The surface this binder covers is a patch of short helices and loops on a response regulator transcription factor from Chloroflexota. At its center, valine, cysteine and tryptophan side chains sit among small polar residues, and around them runs a rim rich in arginine. The structures and binding effects described here were all computed, and none is an experimental result.

Target sequence: MGLRILFVEKDVTTADLLLPSLERKGYQVVVAQTQRQAMSRIRSGRPDLIVLDVTSFGAGGYKVSDAVRAKLDGVPAILLLEAGHAGLADTADAYMTPPFTSRKLLYRVRKLAEQLTSREIRAGSLIFDPDTRILHRGDTTSHLRPKEAALLVYFIENSGKVLSREQIIRAVWETEYFGDTRTLSVHVCWLRDKIEENPRAPILLRTVRGVGYRFEAPDT

Starting binder, a 92-residue minibinder: SEDERLEKFVELATLFAAAMLKAEKKGLDQEKIIEKFARDVAKLFGKDEEEVKKLAEELGRKVLEAEETAKSEDDKDMRFVKGVQEMLKKLQ

A model of the two together, with the target as the first chain:
Amino acid sequence: MGLRILFVEKDVTTADLLLPSLERKGYQVVVAQTQRQAMSRIRSGRPDLIVLDVTSFGAGGYKVSDAVRAKLDGVPAILLLEAGHAGLADTADAYMTPPFTSRKLLYRVRKLAEQLTSREIRAGSLIFDPDTRILHRGDTTSHLRPKEAALLVYFIENSGKVLSREQIIRAVWETEYFGDTRTLSVHVCWLRDKIEENPRAPILLRTVRGVGYRFEAPDT
Amino acid sequence: SEDERLEKFVELATLFAAAMLKAEKKGLDQEKIIEKFARDVAKLFGKDEEEVKKLAEELGRKVLEAEETAKSEDDKDMRFVKGVQEMLKKLQ
């Protein structure tokens, strides 16, 4: 995993205690003892995750937290809070209260790291980013419309399976109305235009006559 | 956005096709179905209703012809997709 963690704590007592456990799991930990030092660390390398010991800064801890997190839009944070101060927890991705154990911290880091690990979806020559909806097919780049993206993800998640039109409509359009599958046919056509080398002779997303569709990326 | 407009258009065209087929099977009046679809699409694309009505009539005709003459359900679907694409070209 190799994720970069910025650990912000004034007196470095909790960081020193927990650092060996984090490093043993392969995380790269950088410690900052002040707001100014935290900003310097961010300039040297954007962290993937922040651990912020609010308790170590006394009355000023919320201000330090706000300032650091404002510079790191989109970077999840774990706040170390005193017992009874969980009100700040609503402003963070996670929090901990004493005792600050390696088991508690590793659990929260792992949960957030699962959200940060590769967002790209790969299938054969296709590389798809579901957040931007940008698709790479070899050297070709295209942007998928929302339903095209949802279809592609669903097909890749079920690669090799024959999926009925009803299964696909339920999963992608989130509806119990199956009386007419023409909407699916239009979107499959549009998706093929972007994922197939030749949309008129599809090899990735094939029609299974009378049933539905099967996605299978040839990699062997 | 354009993505939302196209998604809505496909939804409307699908409902239109279903309504046309049901009316044909039951011997019901198709003119109101065509007029409603044309009005909704004209509003969606900012086009004249009479111009869109002509396109709606053409799509409806293709849907009814495919139901009668298509060799398979897949053939019906492909004819519908082609009709939708042709109508989109004329709307854009």
């Amino acid at each position: 995993m190799g994720l970069r963690i910025l650990f912000v704590e004034k007196d470095v007592t909790t960081a020193d205690l927990l650092l060996p456990s984090l490093e043993r799991k392969g995380y790269q930990v950088v410690v900052a003892q002040t707001q100014r030092q935290a900003m310097s660390r961010i300039r040297s390398g954007r962290p993937d995750l922040i651990v912020l010991d609010v308790t170590s800064f006394g009355a000023g801890g919320y201000k330090v937290s706000d300032a650091v997190r404002a510079k790191l839009d989109g970077v999840p944070a774990i706040l170390l809070l005193e017992a009874g101060h969980a009100g700040l927890a609503d402003t963070a991705d996670a929090y901990m209260t004493p005792p600050f154990t390696s088991r508690k911290l590793l659990y929260r880091v792992r949960k957030l790291a699962e959200q940060l690990t590769s967002r790209e979806i790969r299938a054969g020559s296709l590389i798809f980013d579901p957040d931007t909806r940008i698709l790479h097919r070899g050297d070709t780049t295209s942007h998928l419309r929302p339903k095209e993206a949802a279809l592609l993800v669903y097909f890749i998640e079920n690669s090799g399976k024959v999926l009925s039109r009803e299964q696909i409509i339920r999963a992608v359009w989130e509806t119990e109305y199956f009386g007419d599958t023409r909407t699916l046919s239009v979107h499959v056509c549009w998706l093929r235009d972007k994922i197939e080398e030749n949309p008129r002779a599809p090899i990735l997303l094939r029609t299974v006559r009378g049933v539905g569709y099967r996605f299978e990326a040839p990699d062997t | 956005s354009e993505d939302e407009r196209l998604e809505k258009f496909v939804e409307l065209a699908t409902l239109f096709a279903a309504a046309m087929l049901k009316a044909e099977k039951k011997g019901l009046d198709q003119e109101k179905i065509i007029e409603k679809f044309a009005r909704d699409v004209a509003k969606l694309f900012g086009k004249d209703e009479e111009e869109v009505k002509k396109l709606a009539e053409e799509l409806g005709r293709k849907v009814l012809e495919a139901e009668e003459t298509a060799k398979s359900e897949d053939d019906k679907d492909m004819r519908f997709v082609k009709g939708v694409q042709e109508m989109l070209k004329k709307l854009q």

The binder met the target with its first and fourth helices. On the first, D3 formed salt bridges with the target's R133 and R145, E7 hydrogen-bonded to H187, and V10 rested against T183, V186, H187 and W190. On the fourth, D74 paired with the target's R165, D77 hydrogen-bonded to S185, and F80 and V81 lay against V186 and its neighbors. Each round altered the running best, initially this design, and was judged against it.

The first round, Q85W/L88M, brought a large predicted loss. On the binder's fourth helix, Q85 had grazed the target's C189 and W190, and L88 had grazed W190. The variant could not be placed on the target with confidence, so there were no new contacts to read. Tryptophan may have been too bulky here, though its effect cannot be separated from the methionine's.

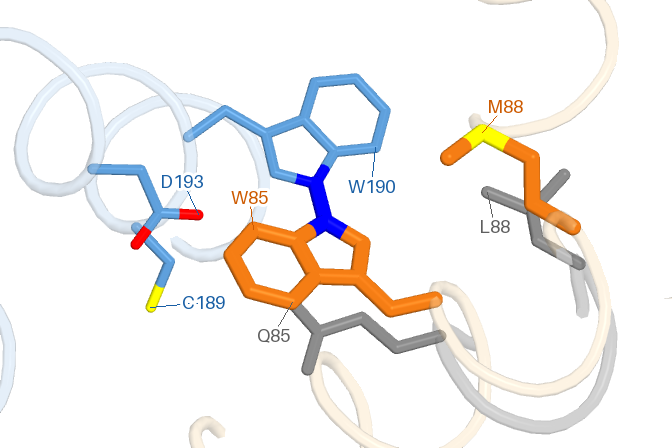
Q85W/L88M near the target's C189, W190 and D193, with old side chains in gray, new ones in orange and target residues in blue. Each close-up shows one of several predicted models, with close polar atoms joined by dashes; only those that persist from model to model count as bonds in the text.

With S72N/D77E/L88F, predicted binding was reduced. The longer E77 kept the hydrogen bond to the target's S185 and reached R165, but the binder's D74 lost its own salt bridge to that arginine, so one acid merely replaced another. N72, in a loop, only brushed the target's R209, and F88 made no lasting contact.

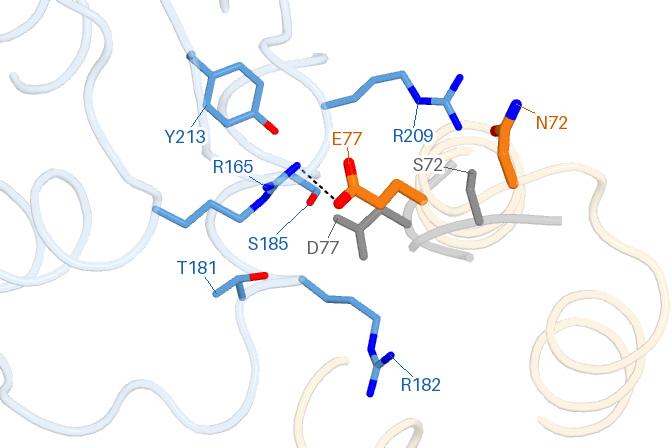
D77E and S72N with the target's R165, R182, S185 and R209.

D3N/E7I/A18L, all on the first helix, was predicted to impair binding severely. No reliable pose emerged. The changes removed the charge that D3 had offered to the target's R133 and R145, along with the group E7 had used to bond to H187, while A18 had only skimmed D180. Losing two acids beside a basic rim is a plausible cause.

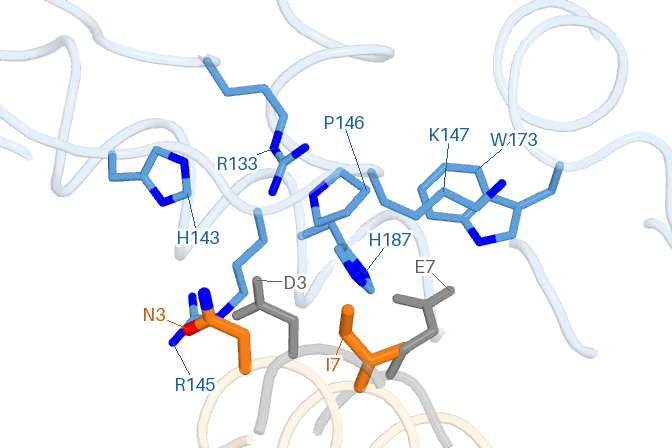
D3N and E7I with the target's R133, R145, P146, K147 and H187.

E7T/F80Y was predicted to be harmful. The binder's Y80 lay against the target's R182 and V186 just as the phenylalanine had. The visible difference was at position 7, where the short threonine lost the hydrogen bond to H187 and kept only a faint touch on K147, making it the likelier culprit.

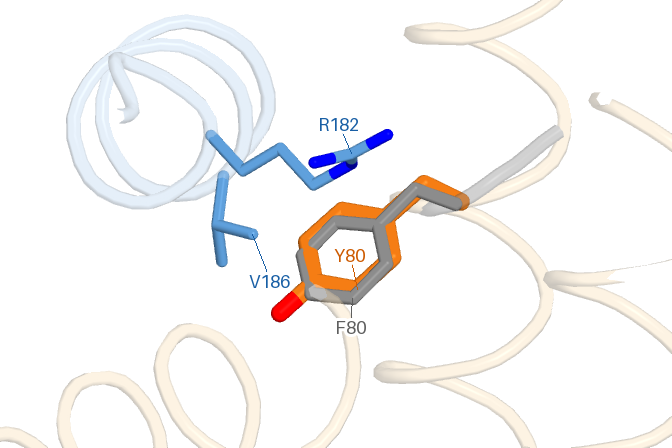
F80Y beside the target's R182 and V186.

For T14I/M78D/Q85M, predicted binding was improved. The binder's I14 gave up threonine's hydrogen bond to T183 but packed against the target's D180, R182 and T183. M85 settled onto V186, C189 and W190, a nonpolar patch that the glutamine had hardly reached and that suits a flexible, oily side chain. Position 78 had no stable contact before or after.

Elsewhere, the binder's D77 gained a salt bridge to R165, while D3 lost its bridge to R133, E7 its contact with K147 and V10 its contact with H187. Better nonpolar packing probably outweighed those losses, although no single change can take the credit. All three were carried forward in the new running best.

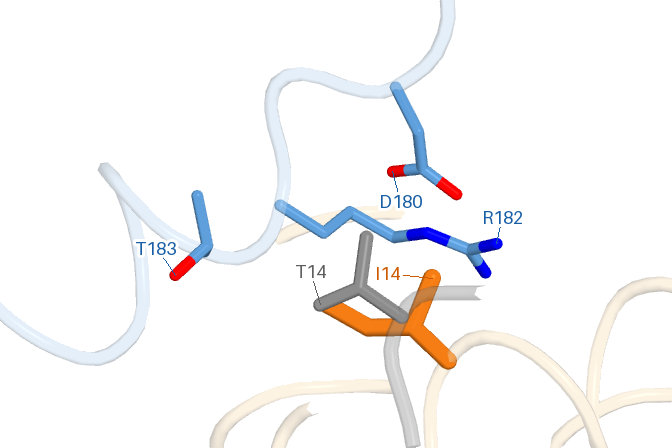
T14I with the target's D180, R182 and T183.

L6K/A17V/A18V gave a predicted loss. The binder's L6 had leaned on the target's R145, whereas the lysine lay against W190, perhaps pushed away by the like charge. V17 made firmer contact with R182 and V18 just reached D180, but I14 lost its packing on D180. The running best stayed as it was.

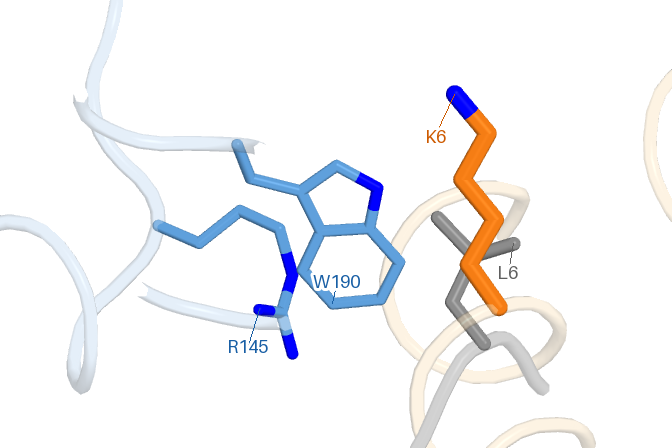
L6K with the target's R145 and W190.

Next came E7T/V81M, and predicted binding was sharply reduced. The variant had no dependable pose. Threonine again replaced the binder's hydrogen-bonding partner for H187, and methionine replaced a compact valine that had fitted against the target's S185, V186 and C189. Since the earlier E7T variant had still docked, crowding at position 81 may have added to the damage.

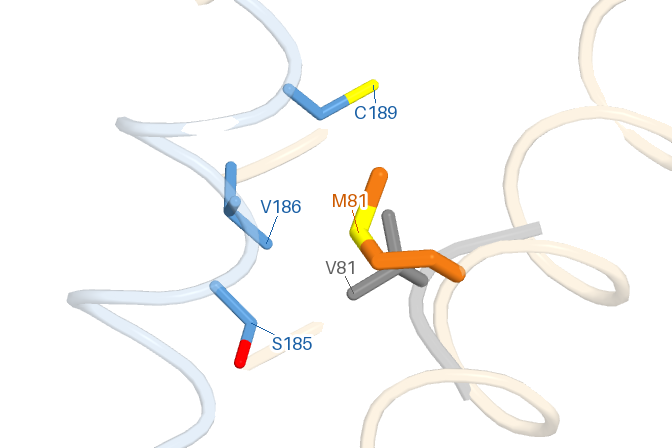
V81M against the target's S185, V186 and C189.

D74N/D75K was predicted to be very harmful. In the running best, D74 paired with the target's R165, lay against R209 and hydrogen-bonded to the backbone of G210, while D75 had no regular partner. The variant's position on the target was uncertain. Turning two acids into a neutral amide and a base probably made this end of the fourth helix a poor match for the nearby arginines.

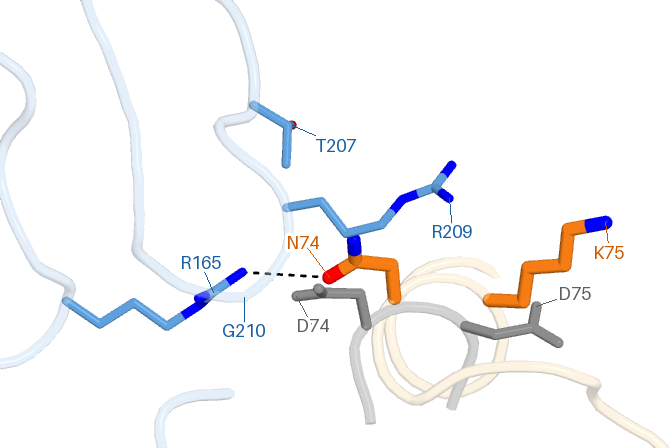
D74N/D75K near the target's R165, T207, R209 and G210.

A large predicted loss followed I14R/L88V. The binder's R14 formed a salt bridge with the target's D180, but it no longer packed on R182 and T183 as the isoleucine had. V88 lost leucine's light touch on W190. The binder's D77 also left R165 and bonded to T181, and F80 picked up V186. The new charge pair apparently did not make up for what was lost, perhaps because it put a positive charge close to R182.

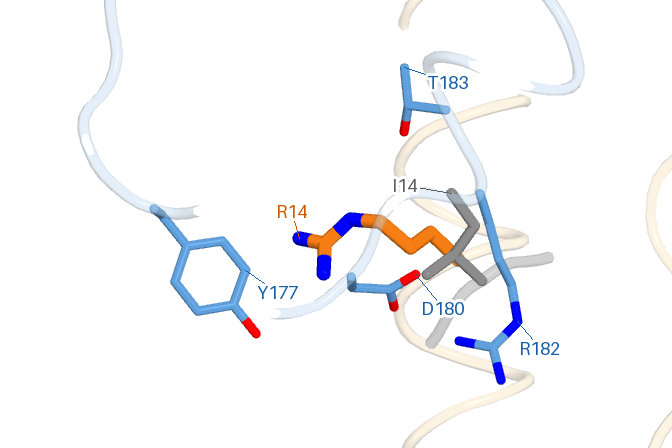
I14R with the target's Y177, D180, R182 and T183.

A18R/L59F was predicted to improve binding. Where the binder's A18 had made no consistent contact, the arginine lightly touched the target's D180 and R182. Position 59, on the third helix, stayed out of the interface, and D74 lost its salt bridge to R165. These contacts do not explain the gain. Both changes were kept, and this design became the running best.

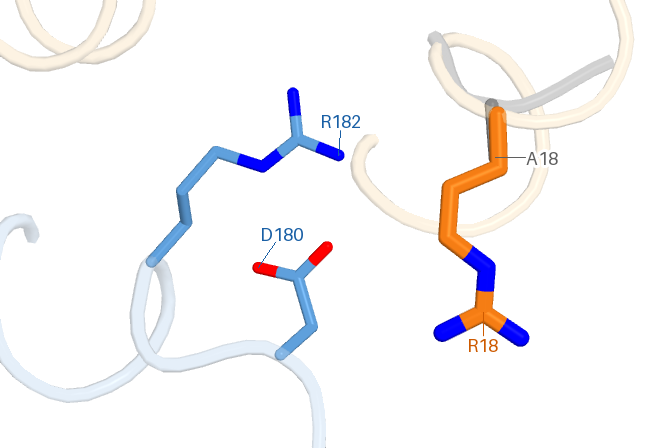
A18R beside the target's D180 and R182.

With L6H/D74L/M85I, predicted binding was greatly reduced. The binder adopted a different pose. L74 lost the aspartate's contacts with the target's R209 and G210, H6 left R145 and only grazed R182, and I85 lay against D180 and R182, away from methionine's patch at V186, C189 and W190. With three contact points altered at once, the shift cannot be pinned on any one.

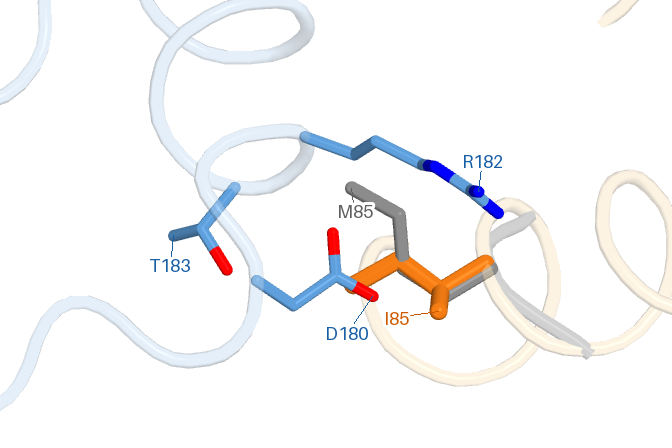
M85I with the target's D180, R182 and T183, the old binder laid onto the new pose.

D3E/E7A was predicted to impair binding. The binder's E3 lay against the target's R145 and P146 and bonded to the backbone of K147, but it lacked aspartate's salt bridge to R145, which the binder's E2 took over. Alanine at position 7 could not reach H187, and V10 lost contact with T183. Keeping a negative charge at position 3 was not enough to preserve the arrangement.

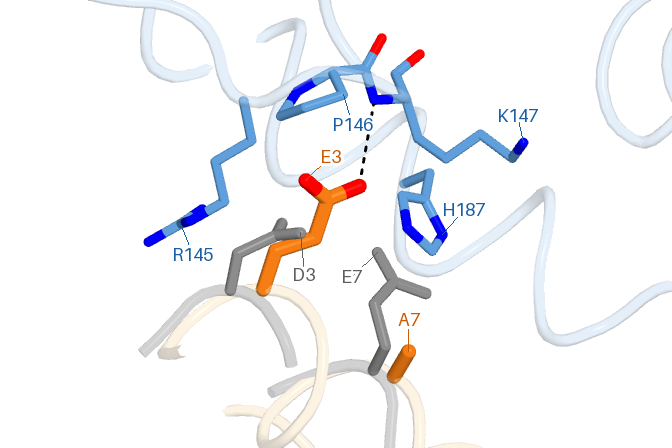
D3E/E7A with the target's R145, P146, K147 and H187.

The combination D78T/F80L/M85I produced a heavy predicted loss. In the running best, the binder's D78 now formed a salt bridge with the target's R209. Threonine dropped it, and D74 took up the pairing while losing its bond to G210. L80 still lay against R182, but I85 kept only C189 of methionine's partners, suggesting that the shorter, branched side chain could not span the patch. The binder's L88 moved onto W190, and I14 lost T183.

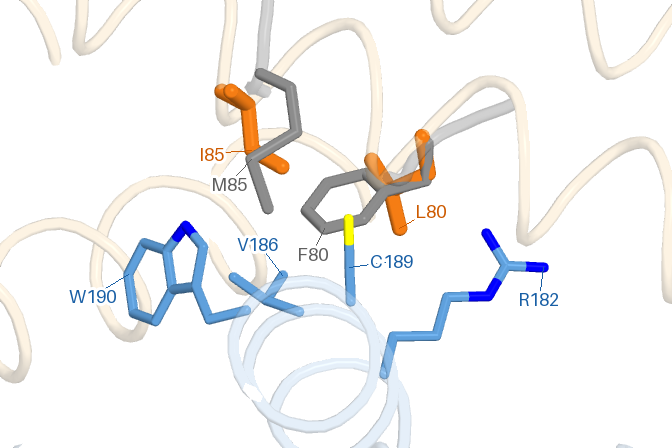
M85I and F80L with the target's R182, V186, C189 and W190.

V10S/D77L/L88T was predicted to be strongly harmful. The binder's small, polar S10 kept W190 but lost the target's T183 and V186. L77 lay against R182, having neither the charge to pair with R165 nor a group to bond with S185, and T88 made no lasting contact. Although D74 recovered its bridge to R165, I14 lost D180 and M85 lost V186, so the central packing thinned on both helices.

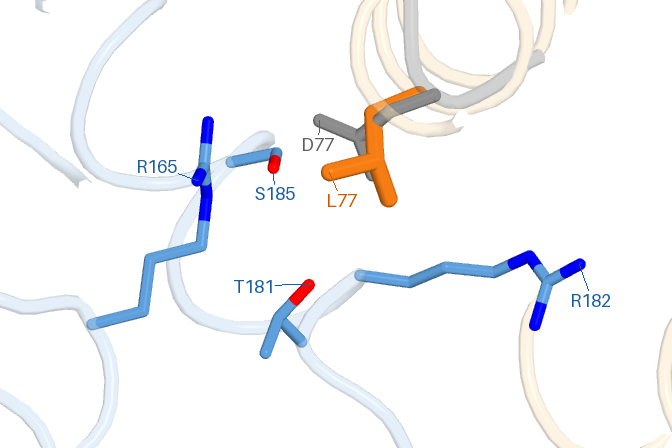
D77L with the target's R165, T181, R182 and S185.

Predicted binding was also much reduced by D3G/V10F. No trustworthy pose was found. Glycine removed the binder's salt bridge to R145 and its packing on P146, and it tends to loosen helices. Phenylalanine may have been too large for the space valine filled between the target's T183, V186 and W190.

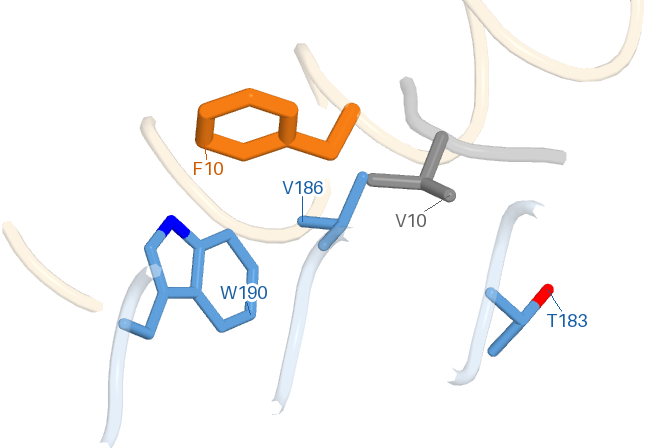
V10F against the target's T183, V186 and W190.

D3L/L6W/F80E led to a steep predicted loss. Again the complex could not be modelled with confidence. The binder lost the acid that paired with the target's R145, gained a bulky ring where L6 had rested on that arginine, and traded the aromatic ring against R182 for an acid. Any attraction between E80 and R182 was evidently too little to rescue it.

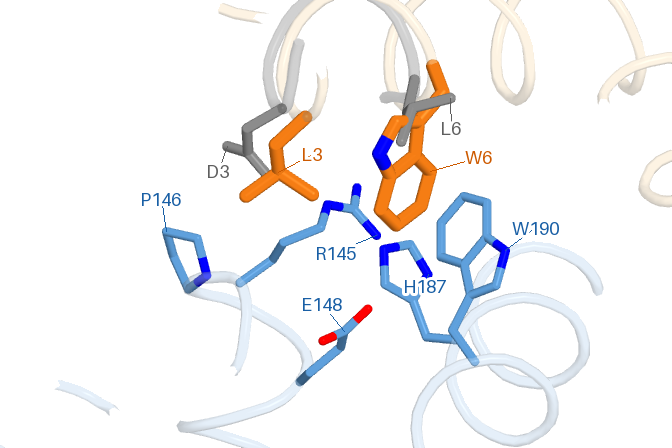
L6W and D3L with the target's R145, P146, H187 and W190, the variant laid onto the earlier design's pose.

D3E/E7M/V10L was predicted to impair binding markedly. The binder's E3 touched P146 without bridging to R145, M7 lay against H187 without a hydrogen bond, and L10 kept T183 and V186 but lost W190. R18 did settle on the target's D180, and D74 paired with R165. Even so, each altered position had lost a specific interaction, which likely explains the result.

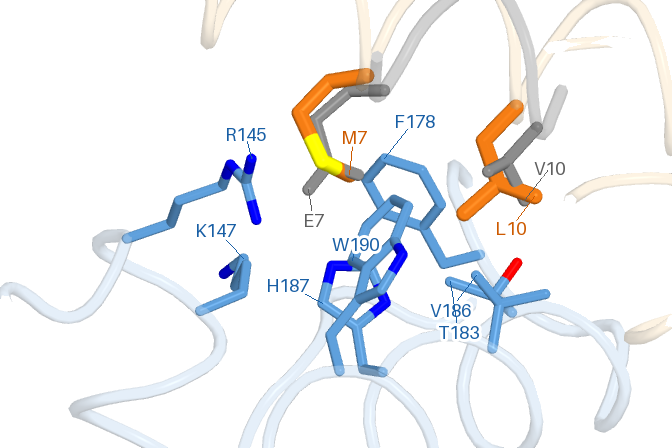
V10L and E7M with the target's R145, T183, V186, H187 and W190.

The best design overall therefore carried T14I/A18R/L59F/M78D/Q85M. Its predicted binding was greatly improved over the start, and its interface was modelled with confidence.

Final sequence: SEDERLEKFVELAILFARAMLKAEKKGLDQEKIIEKFARDVAKLFGKDEEEVKKLAEEFGRKVLEAEETAKSEDDKDDRFVKGVMEMLKKLQ

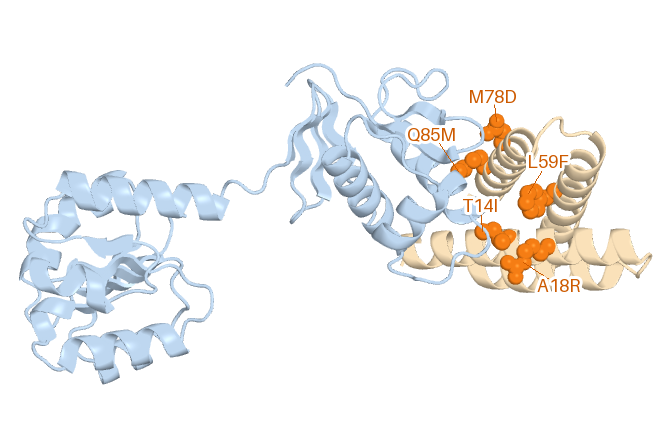
The final complex, with the target in pale blue, the binder in pale orange and side chains that differ from the start as orange spheres.

The predictions favor a binder that covers this target's center with nonpolar side chains of well-matched size. That means valine at position 10 against T183, V186 and W190, valine at 81 against S185, V186 and C189, and methionine at 85 reaching across V186, C189 and W190. Beside them, the binder's I14 lies across D180, R182 and T183, while L6 and F80 rest on R145 and R182.

Around that center, the predictions favor acids with the right reach: the binder's D3 for R145, E7 for H187, D74 for the backbone of G210, D77 for R165 and S185, and D78 for R209. R18 and F59 arrived together with a predicted gain, but their roles remain unclear.

The things to avoid are neutralizing those acids or changing their length, enlarging position 10 or 81, shrinking position 10, replacing M85 with a branched side chain, and putting a positive charge at 6 or 14. Because every round combined changes, these are inferences about individual positions, strongest where a pattern recurred, as at 3, 7 and 10. A new salt bridge was no guarantee of a predicted gain when existing packing or polar contacts were lost along with it.